# Antibody mutations against a type I restriction-modification specificity protein

The target is a *Mycoplasmopsis fermentans* protein containing a type I restriction-modification DNA specificity domain, and the binder is an antibody Fv.

Target sequence: MIRINMEYKLKELGIFETGSTLIKKIGNFPAFGGNGIITYVNKWNVDEDAIIIGRVGANCGCVNITNKKSFVTDNALIFKPKEKNMARFYFYFLLHLNLNKFHIGSSQPLLTQGILGNIKINIPSLNKCQKISKILDNIDNQIERNNSMVQKLQSFEQALIFSKKWGANYAC

Starting Fv: VH: QVQLQQSGAELMKPGASVKISCKSTGYTFKSYNMEWIKQRPGHGLEWIGEILIEYDILNYNEKFKGKATFTADTSSNTAYMQLSSLTFEDSAVYYCARGARSKKQKRREYWGQGTSVTVSS VL: DIVMTQSPSSLSASLGGRVTITCKASQDIKHLVGWYQHRPGKGPRLLIHYGTKLSPGIPSRFSGGGSGRDYSFNISNLEPEDIATYYCLQMYYNKTFGGGTKLEIK

Predicted starting complex, target first:
């Protein structure tokens, strides 16, 4: 049986949107800039498994993915896969593609929905990509658990260091 | 020095096709997008689309899908636009333009001199 | 497609004066607007990108503003070289020029 890769344009696989102007009110929803979470706010405009792409400047081409309801700022583009179970596959595929190389712009890099939507990718059948995406979901969940444990240990260690080094009331 | 030299004026009949060339010198041809712009007398500018040459990414204005086709030949540093099924509304001056990038000489846009296409019976 | 409605279609103004040109987009374009100058006998030139940012080498007497759907472009201290047609351009999804504004100086 010969394995056949399929060619797609990204716009055939999902919908591109732009983020919104951020009005900072503190809350529990992560707010994404061009590269990662910049604050937490009381509003959201995307669900989990949305792919966030930095569209301008130093963060042009940075790729992130949401794991819960989140707010995406207008410094980023949003790629929403047609099938949510494909999100991890597209996240890692786009991360390795190095989207920055497709930028345009006169004074700083810019990625546009038109350019991104017309990027051609060659991938396995969608059924196989869904299986890969599920495996990646499982791996990411395991990594997040391990990082949380490491982060808790690092936080405890820093508290011990700060307690010894900054035990005086000057450590504000 | 960056230059974009377009092919000469074309007199065409309705229903024909025409291919406009845009020869580039003075920069690394494949490292930039090439854009195509239409200017009808009295109608201002219309963006036809662009090609990211290195990656063969084609992005057309929906109005011009089926009308315009972009190609590029990296061996001759020449971009092409073909207009098919010409009508009187295709009579215009057509520009190629090298898009800008954020570094040094890459920060400027450069435009070809324009190619006049006249469609008449 | 995103439509850019540019106003006015023509202007006449005095040397040293000030003019304002506006563009209204058919939807929110998130400041992804540029302003071009097209002088007679020359190719178009980008003056302002991303709504407000001057291109390299462009004098500060050119300025841009606005947000959402409504954008403006200003020229102050008009000079004879400013005789041109001016266009807005949206870059939010593909690119769409406004209808243009012919500037004459009396």
């Amino acid at each position: 049986m010969i394995r056949i890769n399929m060619e797609y344009k990204l716009k055939e696989l999902g919908i591109f949107e732009t983020g919104s102007t951020l009005i900072k009110k503190i809350g529990n929803f992560p707010a994404f800039g061009g590269n990662g979470i910049i604050t937490y706010v009381n509003k959201w405009n995307v669900d989990e498994d949305a792919i966030i792409i930095g569209r301008v400047g130093a963060n042009c081409g940075c790729v992130n993915i949401t794991n819960k309801k989140s707010f995406v700022t207008d410094n980023a583009l949003i790629f929403k896969p047609k099938e949510k179970n494909m999100a991890r596959f597209y996240f890692y595929f786009l991360l390795h593609l190095n989207l920055n190389k497709f930028h345009i712009g006169s004074s700083q890099p810019l990625l546009t929905q038109g350019i991104l939507g017309n990027i051609k990718i060659n991938i396995p059948s969608l059924n196989k990509c869904q299986k890969i995406s599920k495996i990646l979901d499982n791996i990411d969940n395991q990594i997040e658990r391990n990082n949380s444990m490491v982060q808790k240990l690092q936080s405890f260690e820093q508290a011990l260091i700060f307690s010894k080094k900054w035990g005086a009331n000057y450590a504000c | 020095q960056v230059q974009l030299q377009q092919s000469g004026a074309e007199l065409m009949k309705p229903g024909a096709s025409v291919k406009i060339s845009c020869k580039s010198t003075g920069y690394t041809f494949k490292s930039y997008n090439m854009e195509w712009i239409k200017q009808r007398p009295g109608h201002g500018l219309e963006w036809i689309g662009e090609i990211l040459i290195e990656y063969d990414i084609l992005n057309y204005n929906e109005k011009f899908k089926g009308k315009a086709t972009f190609t590029a030949d990296t061996s001759s540093n020449t971009a092409y636009m073909q207009l098919s099924s010409l009508t009187f509304e295709d009579s215009a001056v057509y520009y190629c333009a090298r898009g800008a990038r954020s570094k040094k000489q890459k920060r400027r846009e450069y435009w070809g001199q324009g190619t006049s296409v006249t469609v008449s019976s | 497609d995103i439509v850019m409605t540019q106003s006015p279609s023509s202007l006449s103004a005095s040397l040293g004066g000030r003019v304002t040109i506006t563009c209204k987009a058919s939807q929110d374009i998130k400041h992804l607007v540029g302003w071009y100058q097209h002088r007679p006998g020359k190719g178009p030139r980008l003056l302002i990108h991303y709504g407000t940012k001057l291109s390299p080498g462009i004098p500060s007497r050119f300025s841009g503003g606005g947000s959402g759907r409504d954008y403006s472009f200003n020229i102050s201290n008009l000079e004879p070289e400013d005789i041109a047609t001016y266009y807005c351009l949206q870059m939010y999804y593909n690119k769409t020029f406004g209808g243009g504004t012919k500037l004459e100086i009396k």

The site centres on the target loop from His103 to Leu110, flanked by helical residues including Phe102 and Ile115, with Thr18 and Arg55 also in reach. H: and L: mark the binder's heavy and light chains, each numbered sequentially; unprefixed residues belong to the target. All structures and binding effects here are model predictions, not experimental findings. Each trial mutates the reference, the best design so far.

## Trial 1: H:N33T/H:Y55H/L:L32Y

H:Asn33 touches Ile104, H:Tyr55 lies against Lys101 and Phe102, and L:Leu32 meets Arg55. With these mutations, the complex is predicted to be much less stable. L:Tyr32 hydrogen-bonds to the Gln108 and Pro109 backbone, but H:Thr33 only grazes Ile104, H:His55 misses Lys101, and H:Leu52 leaves Phe102. The heavy-chain losses probably outweigh the gains.

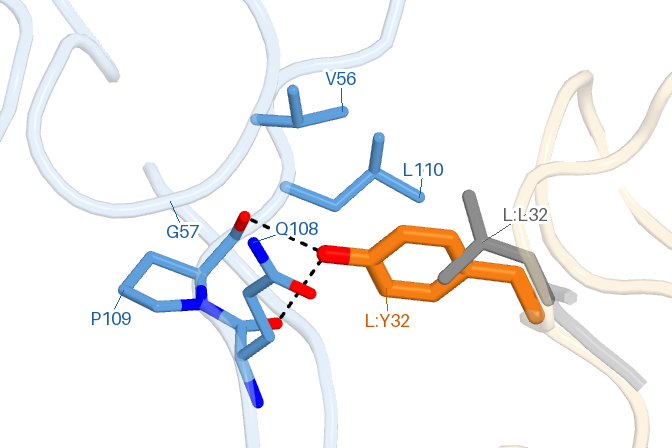
L:L32Y near Val56, Gln108, Pro109 and Leu110, with the old side chain gray, the new one orange and target residues blue. Each close-up shows one of several predicted models, with close polar atoms joined by dashes; the description keeps to bonds found in a majority of the models.

## Trial 2: H:L52I/H:R101N/L:L32E

H:Leu52 rests on Phe102 and Ile115, H:Arg101 hydrogen-bonds to the Lys101 and His103 backbone, and L:Leu32 meets Arg55. There is reason to expect weaker binding from this set. The Fv docks differently, with H:Ile52 on Tyr40 and L:Glu32 salt-bridged to Lys68, suggesting that the original fit is disrupted.

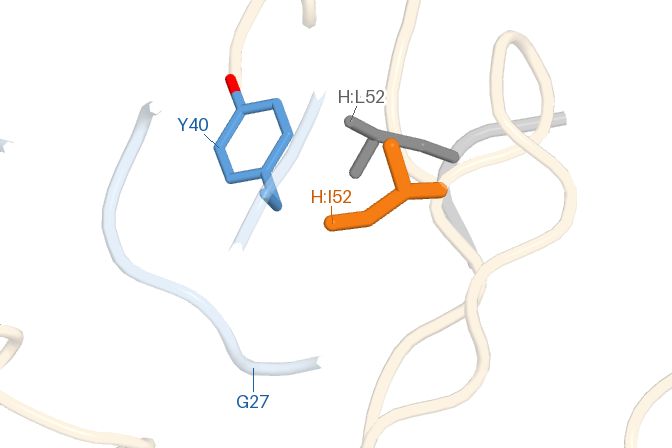
H:L52I with Gly27 and Tyr40, the old binder overlaid on the new pose.

## Trial 3: H:L52V/L:Y92L/L:Y93F

H:Leu52 covers Phe102 and Ile115, while L:Tyr92 touches Thr18 and L:Tyr93 touches Gln113. Judged against the reference, the variant's predicted hold is far looser. No reliable pose emerges, so contacts cannot explain the loss.

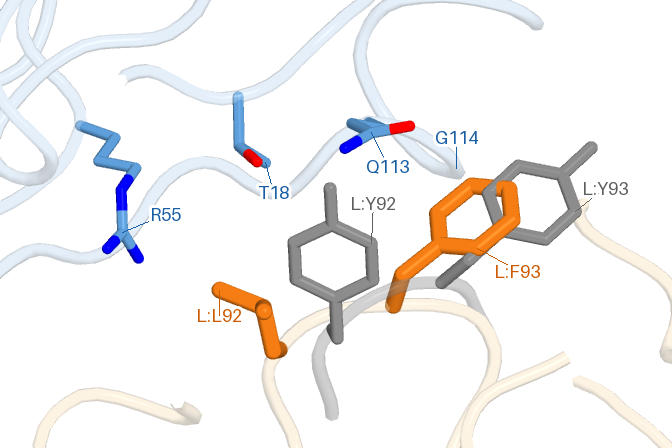
L:Y92L/L:Y93F with Thr18, Arg55, Gln113 and Gly114.

## Trial 4: H:Y55V

H:Tyr55, in CDR-H2, lies against Lys101 and Phe102. Replacing it with valine severely compromises predicted affinity. The placement of the Fv becomes uncertain; a short, branched side chain probably cannot cover what the ring does.

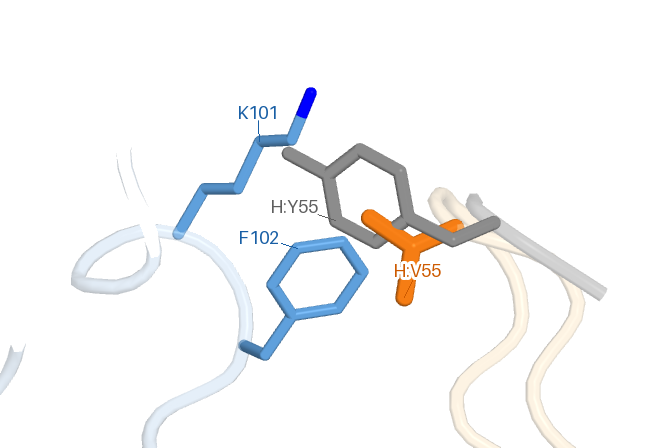
H:Y55V with Lys101 and Phe102.

## Trial 5: H:Y55H

Histidine alone now replaces the tyrosine on Lys101 and Phe102. With this mutation, the modelled complex is less stable. Both contacts survive, so the cost may lie in their quality, since imidazole is smaller and more polar than tyrosine's ring.

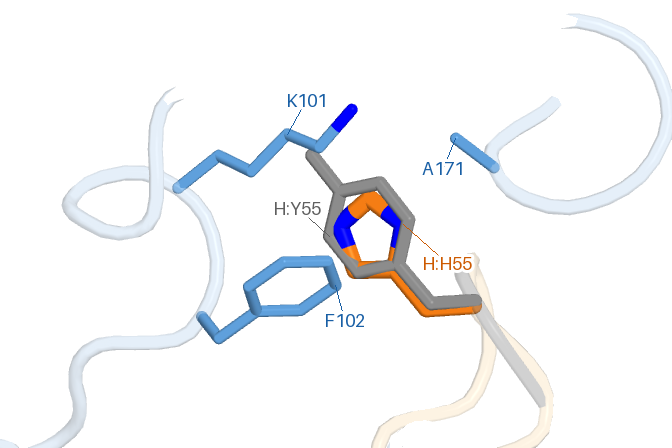
H:Y55H with Lys101, Phe102 and Ala171.

## Trial 6: H:S102P/L:Y92F/L:Y93N

H:Ser102 in CDR-H3 touches Gln108, while the CDR-L3 tyrosines touch Thr18 and Gln113. These mutations are expected to strengthen binding, and the variant becomes the reference. H:Pro102 nestles against His103, Gly105, Ser106, Gln108 and Pro109. L:Phe92 keeps Thr18 and adds packing and a backbone hydrogen bond with Arg55, while L:Asn93 keeps Gln113. Proline may stiffen CDR-H3 in a complementary shape, though the three effects cannot be separated.

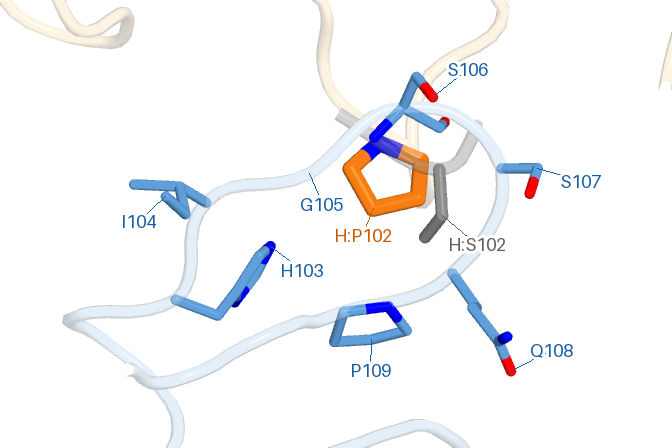
H:S102P with the loop from His103 to Pro109.

## Trial 7: H:L52M/H:R101I/H:P102A

H:Leu52 sits on Phe102 and Ile115, H:Arg101 hydrogen-bonds to His103, and H:Pro102 lines the target loop. Against the new reference, the predicted hold is looser. H:Met52 keeps both partners and H:Ala102 stays on the loop, but H:Ile101 only skims it. Losing arginine's hydrogen bonds is a plausible cause.

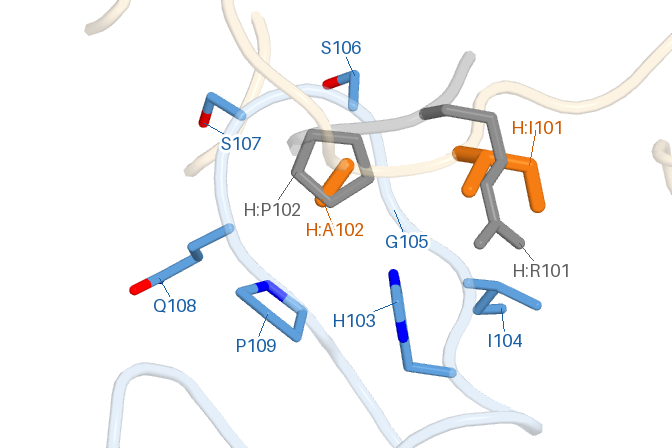
H:R101I/H:P102A with the loop from His103 to Pro109.

## Trial 8: H:L52W/L:K30L/L:L32F

H:Leu52 contacts Phe102 and Ile115, L:Lys30 forms a salt bridge with Asp74, and L:Leu32 touches Leu110. Together, the mutations sharply reduce computed affinity. No dependable pose results. Leucine cannot keep the salt bridge, and the larger rings may crowd the interface.

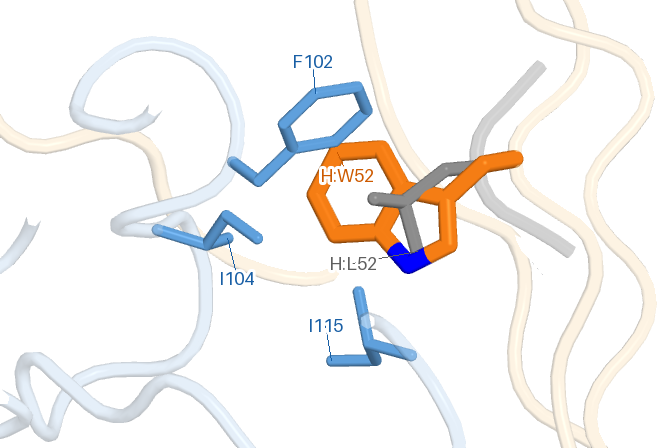
H:L52W with Phe102, Ile104 and Ile115.

## Trial 9: H:A100I/H:R101Q/L:L32D

H:Ala100 touches Ser106, H:Arg101 bonds to His103, and L:Leu32 meets Leu110. If the binder acquires these mutations, the complex is predicted to be far less stable. The pose is unresolved, though added bulk by Ser106 or a charge beside Leu110 could contribute.

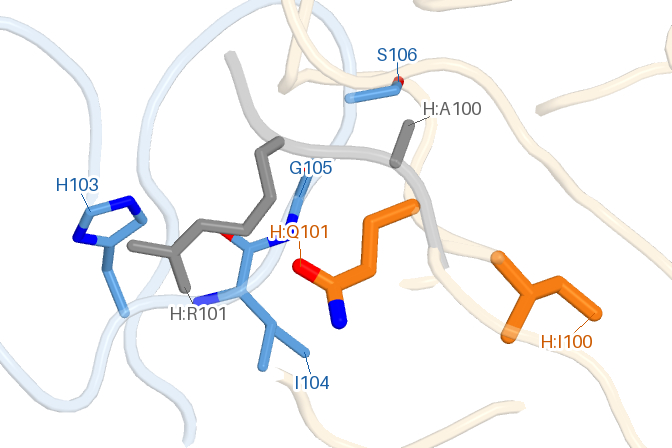
H:A100I/H:R101Q overlaid on the earlier pose, with His103 to Ser106.

## Trial 10: H:Y55I/H:P102T/H:K103S

H:Tyr55 covers Lys101 and Phe102, H:Pro102 lines the loop, and H:Lys103 has no steady partner. Much weaker binding is expected. H:Ser103 reaches His103 and Pro109, but H:Ile55 loses Lys101 and H:Thr102 merely brushes the loop. Poorer packing in both heavy-chain loops probably dominates.

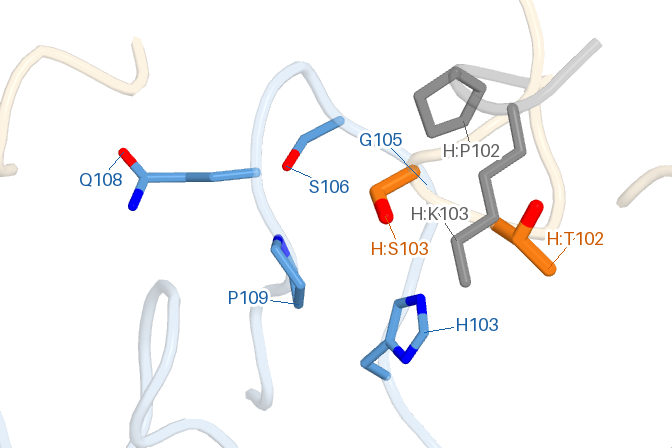
H:P102T/H:K103S with His103, Gly105 and Pro109, the old binder overlaid on the new pose.

## Trial 11: H:L52E

H:Leu52 occupies the hydrophobic patch formed by Phe102 and Ile115. With glutamate there, the modelled hold is far looser. The Fv finds no convincing pose, probably because burying a carboxylate against nonpolar side chains is costly.

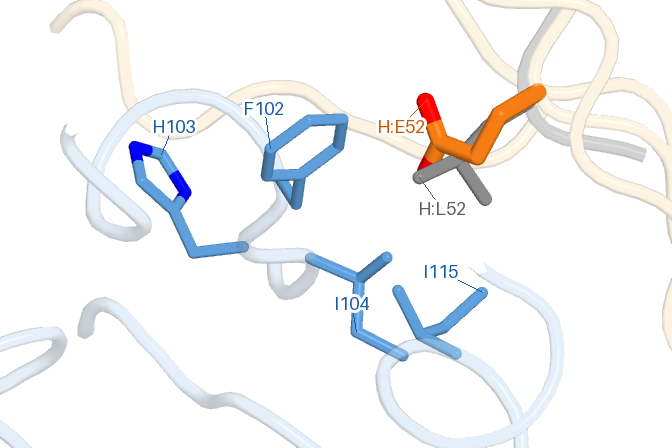
H:L52E with Phe102, His103, Ile104 and Ile115.

## Trial 12: H:Y55D

H:Tyr55 spans Lys101 and Phe102. Introducing aspartate compromises predicted affinity. H:Asp55 touches only Phe102 and forms no salt bridge with Lys101, while H:Arg101 and H:Pro102 slip off His103. This surface seems to prefer a broad ring to a complementary charge.

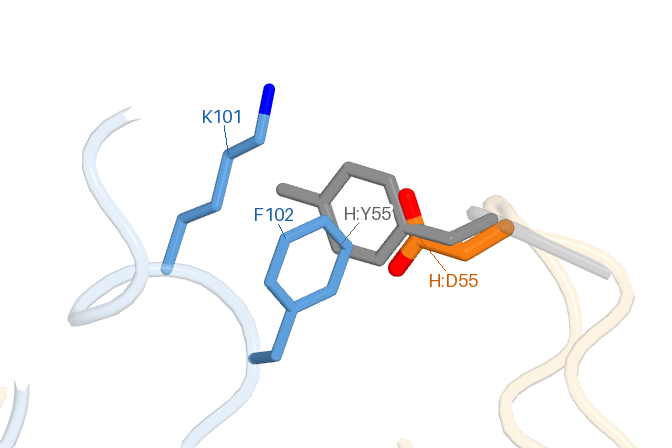
H:Y55D with Lys101 and Phe102.

## Trial 13: H:I57V

H:Ile57 in CDR-H2 touches Phe102, Asn118 and Ile119. With valine, the complex is predicted to be more stable, and the variant becomes the reference. H:Val57 keeps those partners and adds Ile115. H:Ala100 gains backbone hydrogen bonds to Gly105 and Ser106, although H:Arg101 leaves His103. Removing one carbon may let the Fv settle more snugly while keeping the contact hydrophobic.

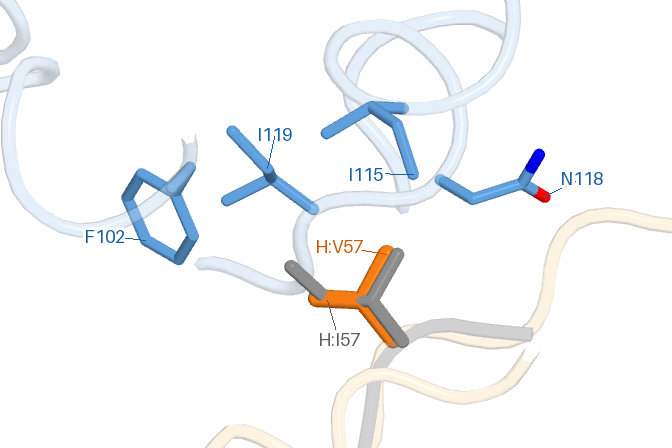
H:I57V with Phe102, Ile115, Asn118 and Ile119.

## Trial 14: H:N59S/H:R101L/L:F92W

H:Asn59 touches Gly114 and Ile115, H:Arg101 now rests on Ile104, and L:Phe92 meets Thr18 and Arg55. There is reason to expect far weaker binding from this combination. Without a trustworthy pose, the cause remains open.

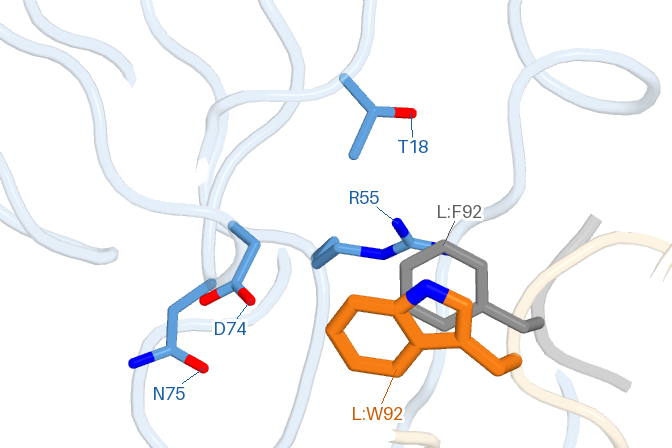
L:F92W with Thr18, Arg55, Asp74 and Asn75.

## Trial 15: H:A100L

H:Ala100 touches Ser107 and pairs backbone to backbone with Gly105 and Ser106. The leucine variant's predicted hold is looser than the reference's. H:Leu100 packs against Ser106 but loses both hydrogen bonds, and L:His49 loses its bond to Ser107. The extra bulk probably prevents a close approach to the loop.

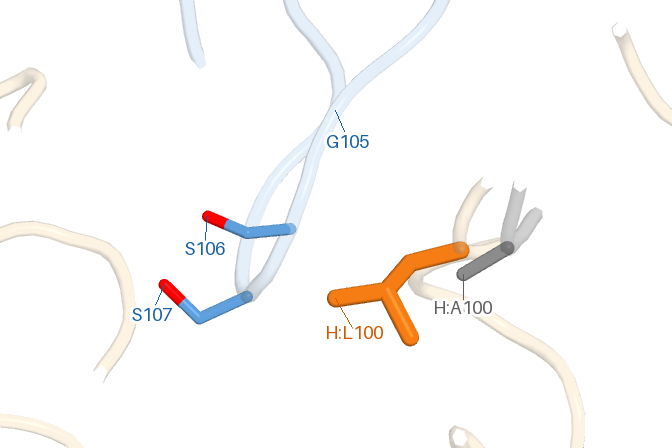
H:A100L with Gly105, Ser106 and Ser107.

## Trial 16: H:R107P/L:M91E/L:N93E

H:Arg107 hydrogen-bonds to the Ser107 backbone, L:Met91 touches Leu110, and L:Asn93 only grazes Arg55 and Gln113. These mutations improve predicted affinity and are carried forward. L:Glu91 keeps Leu110 and hydrogen-bonds to Ser106. L:Glu93 forms a salt bridge with Arg55 and bonds to the Gln113 and Gly114 backbone. H:Pro107 makes no steady contact and H:Ala100 loses its backbone bonds, but H:Arg101 returns to His103. The well-partnered carboxylates probably drive the gain, although neither is tested alone.

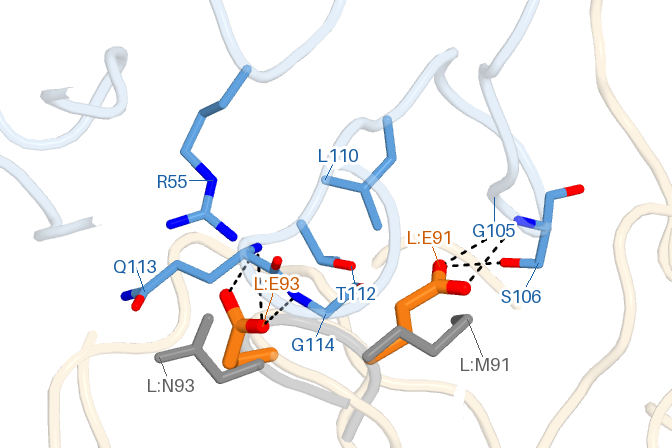
L:M91E/L:N93E with Arg55, Ser106, Leu110, Gln113 and Gly114.

## The final design

The best design overall, from trial 16, carries H:I57V/H:S102P/H:R107P/L:M91E/L:Y92F/L:Y93E. It is predicted to bind far better than the start, with a confidently modelled interface.

Final Fv: VH: QVQLQQSGAELMKPGASVKISCKSTGYTFKSYNMEWIKQRPGHGLEWIGEILIEYDVLNYNEKFKGKATFTADTSSNTAYMQLSSLTFEDSAVYYCARGARPKKQKPREYWGQGTSVTVSS VL: DIVMTQSPSSLSASLGGRVTITCKASQDIKHLVGWYQHRPGKGPRLLIHYGTKLSPGIPSRFSGGGSGRDYSFNISNLEPEDIATYYCLQEFENKTFGGGTKLEIK

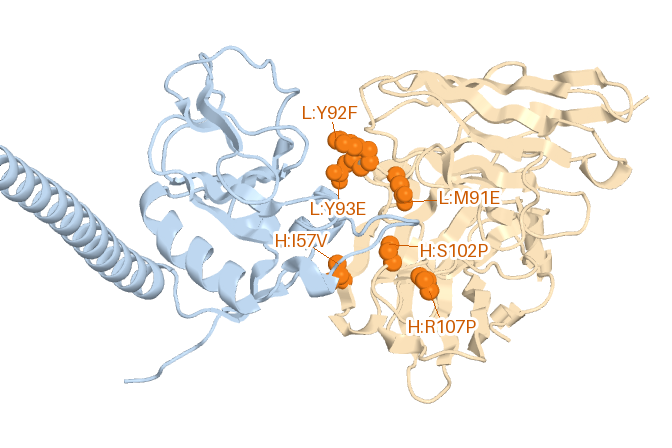
The final complex, with the target pale blue, the binder pale orange and side chains that differ from the start as orange spheres.

## What the target wants

Around Phe102 and Ile115, the predictions favor closely fitted packing from H:Leu52, H:Val57 and the broad ring of H:Tyr55. Nearby, H:Asp56 pairs with Lys120.

Along the His103 to Leu110 loop, they favor a small H:Ala100, a hydrogen-bonding H:Arg101 and a compact H:Pro102. On the light chain, they favor L:Phe92 against Thr18 and Arg55, and acids with polar partners: L:Glu91 at Ser106 and L:Glu93 at Arg55. L:Lys30 pairs with Asp74. Apart from H:Ala100, the evidence for these positions comes from combined mutations.

The predictions argue against a negative charge in place of H:Leu52, smaller side chains in place of H:Tyr55, and bulk in place of H:Ala100. Every variant replacing H:Arg101 or L:Leu32 also fares worse, though always alongside other mutations.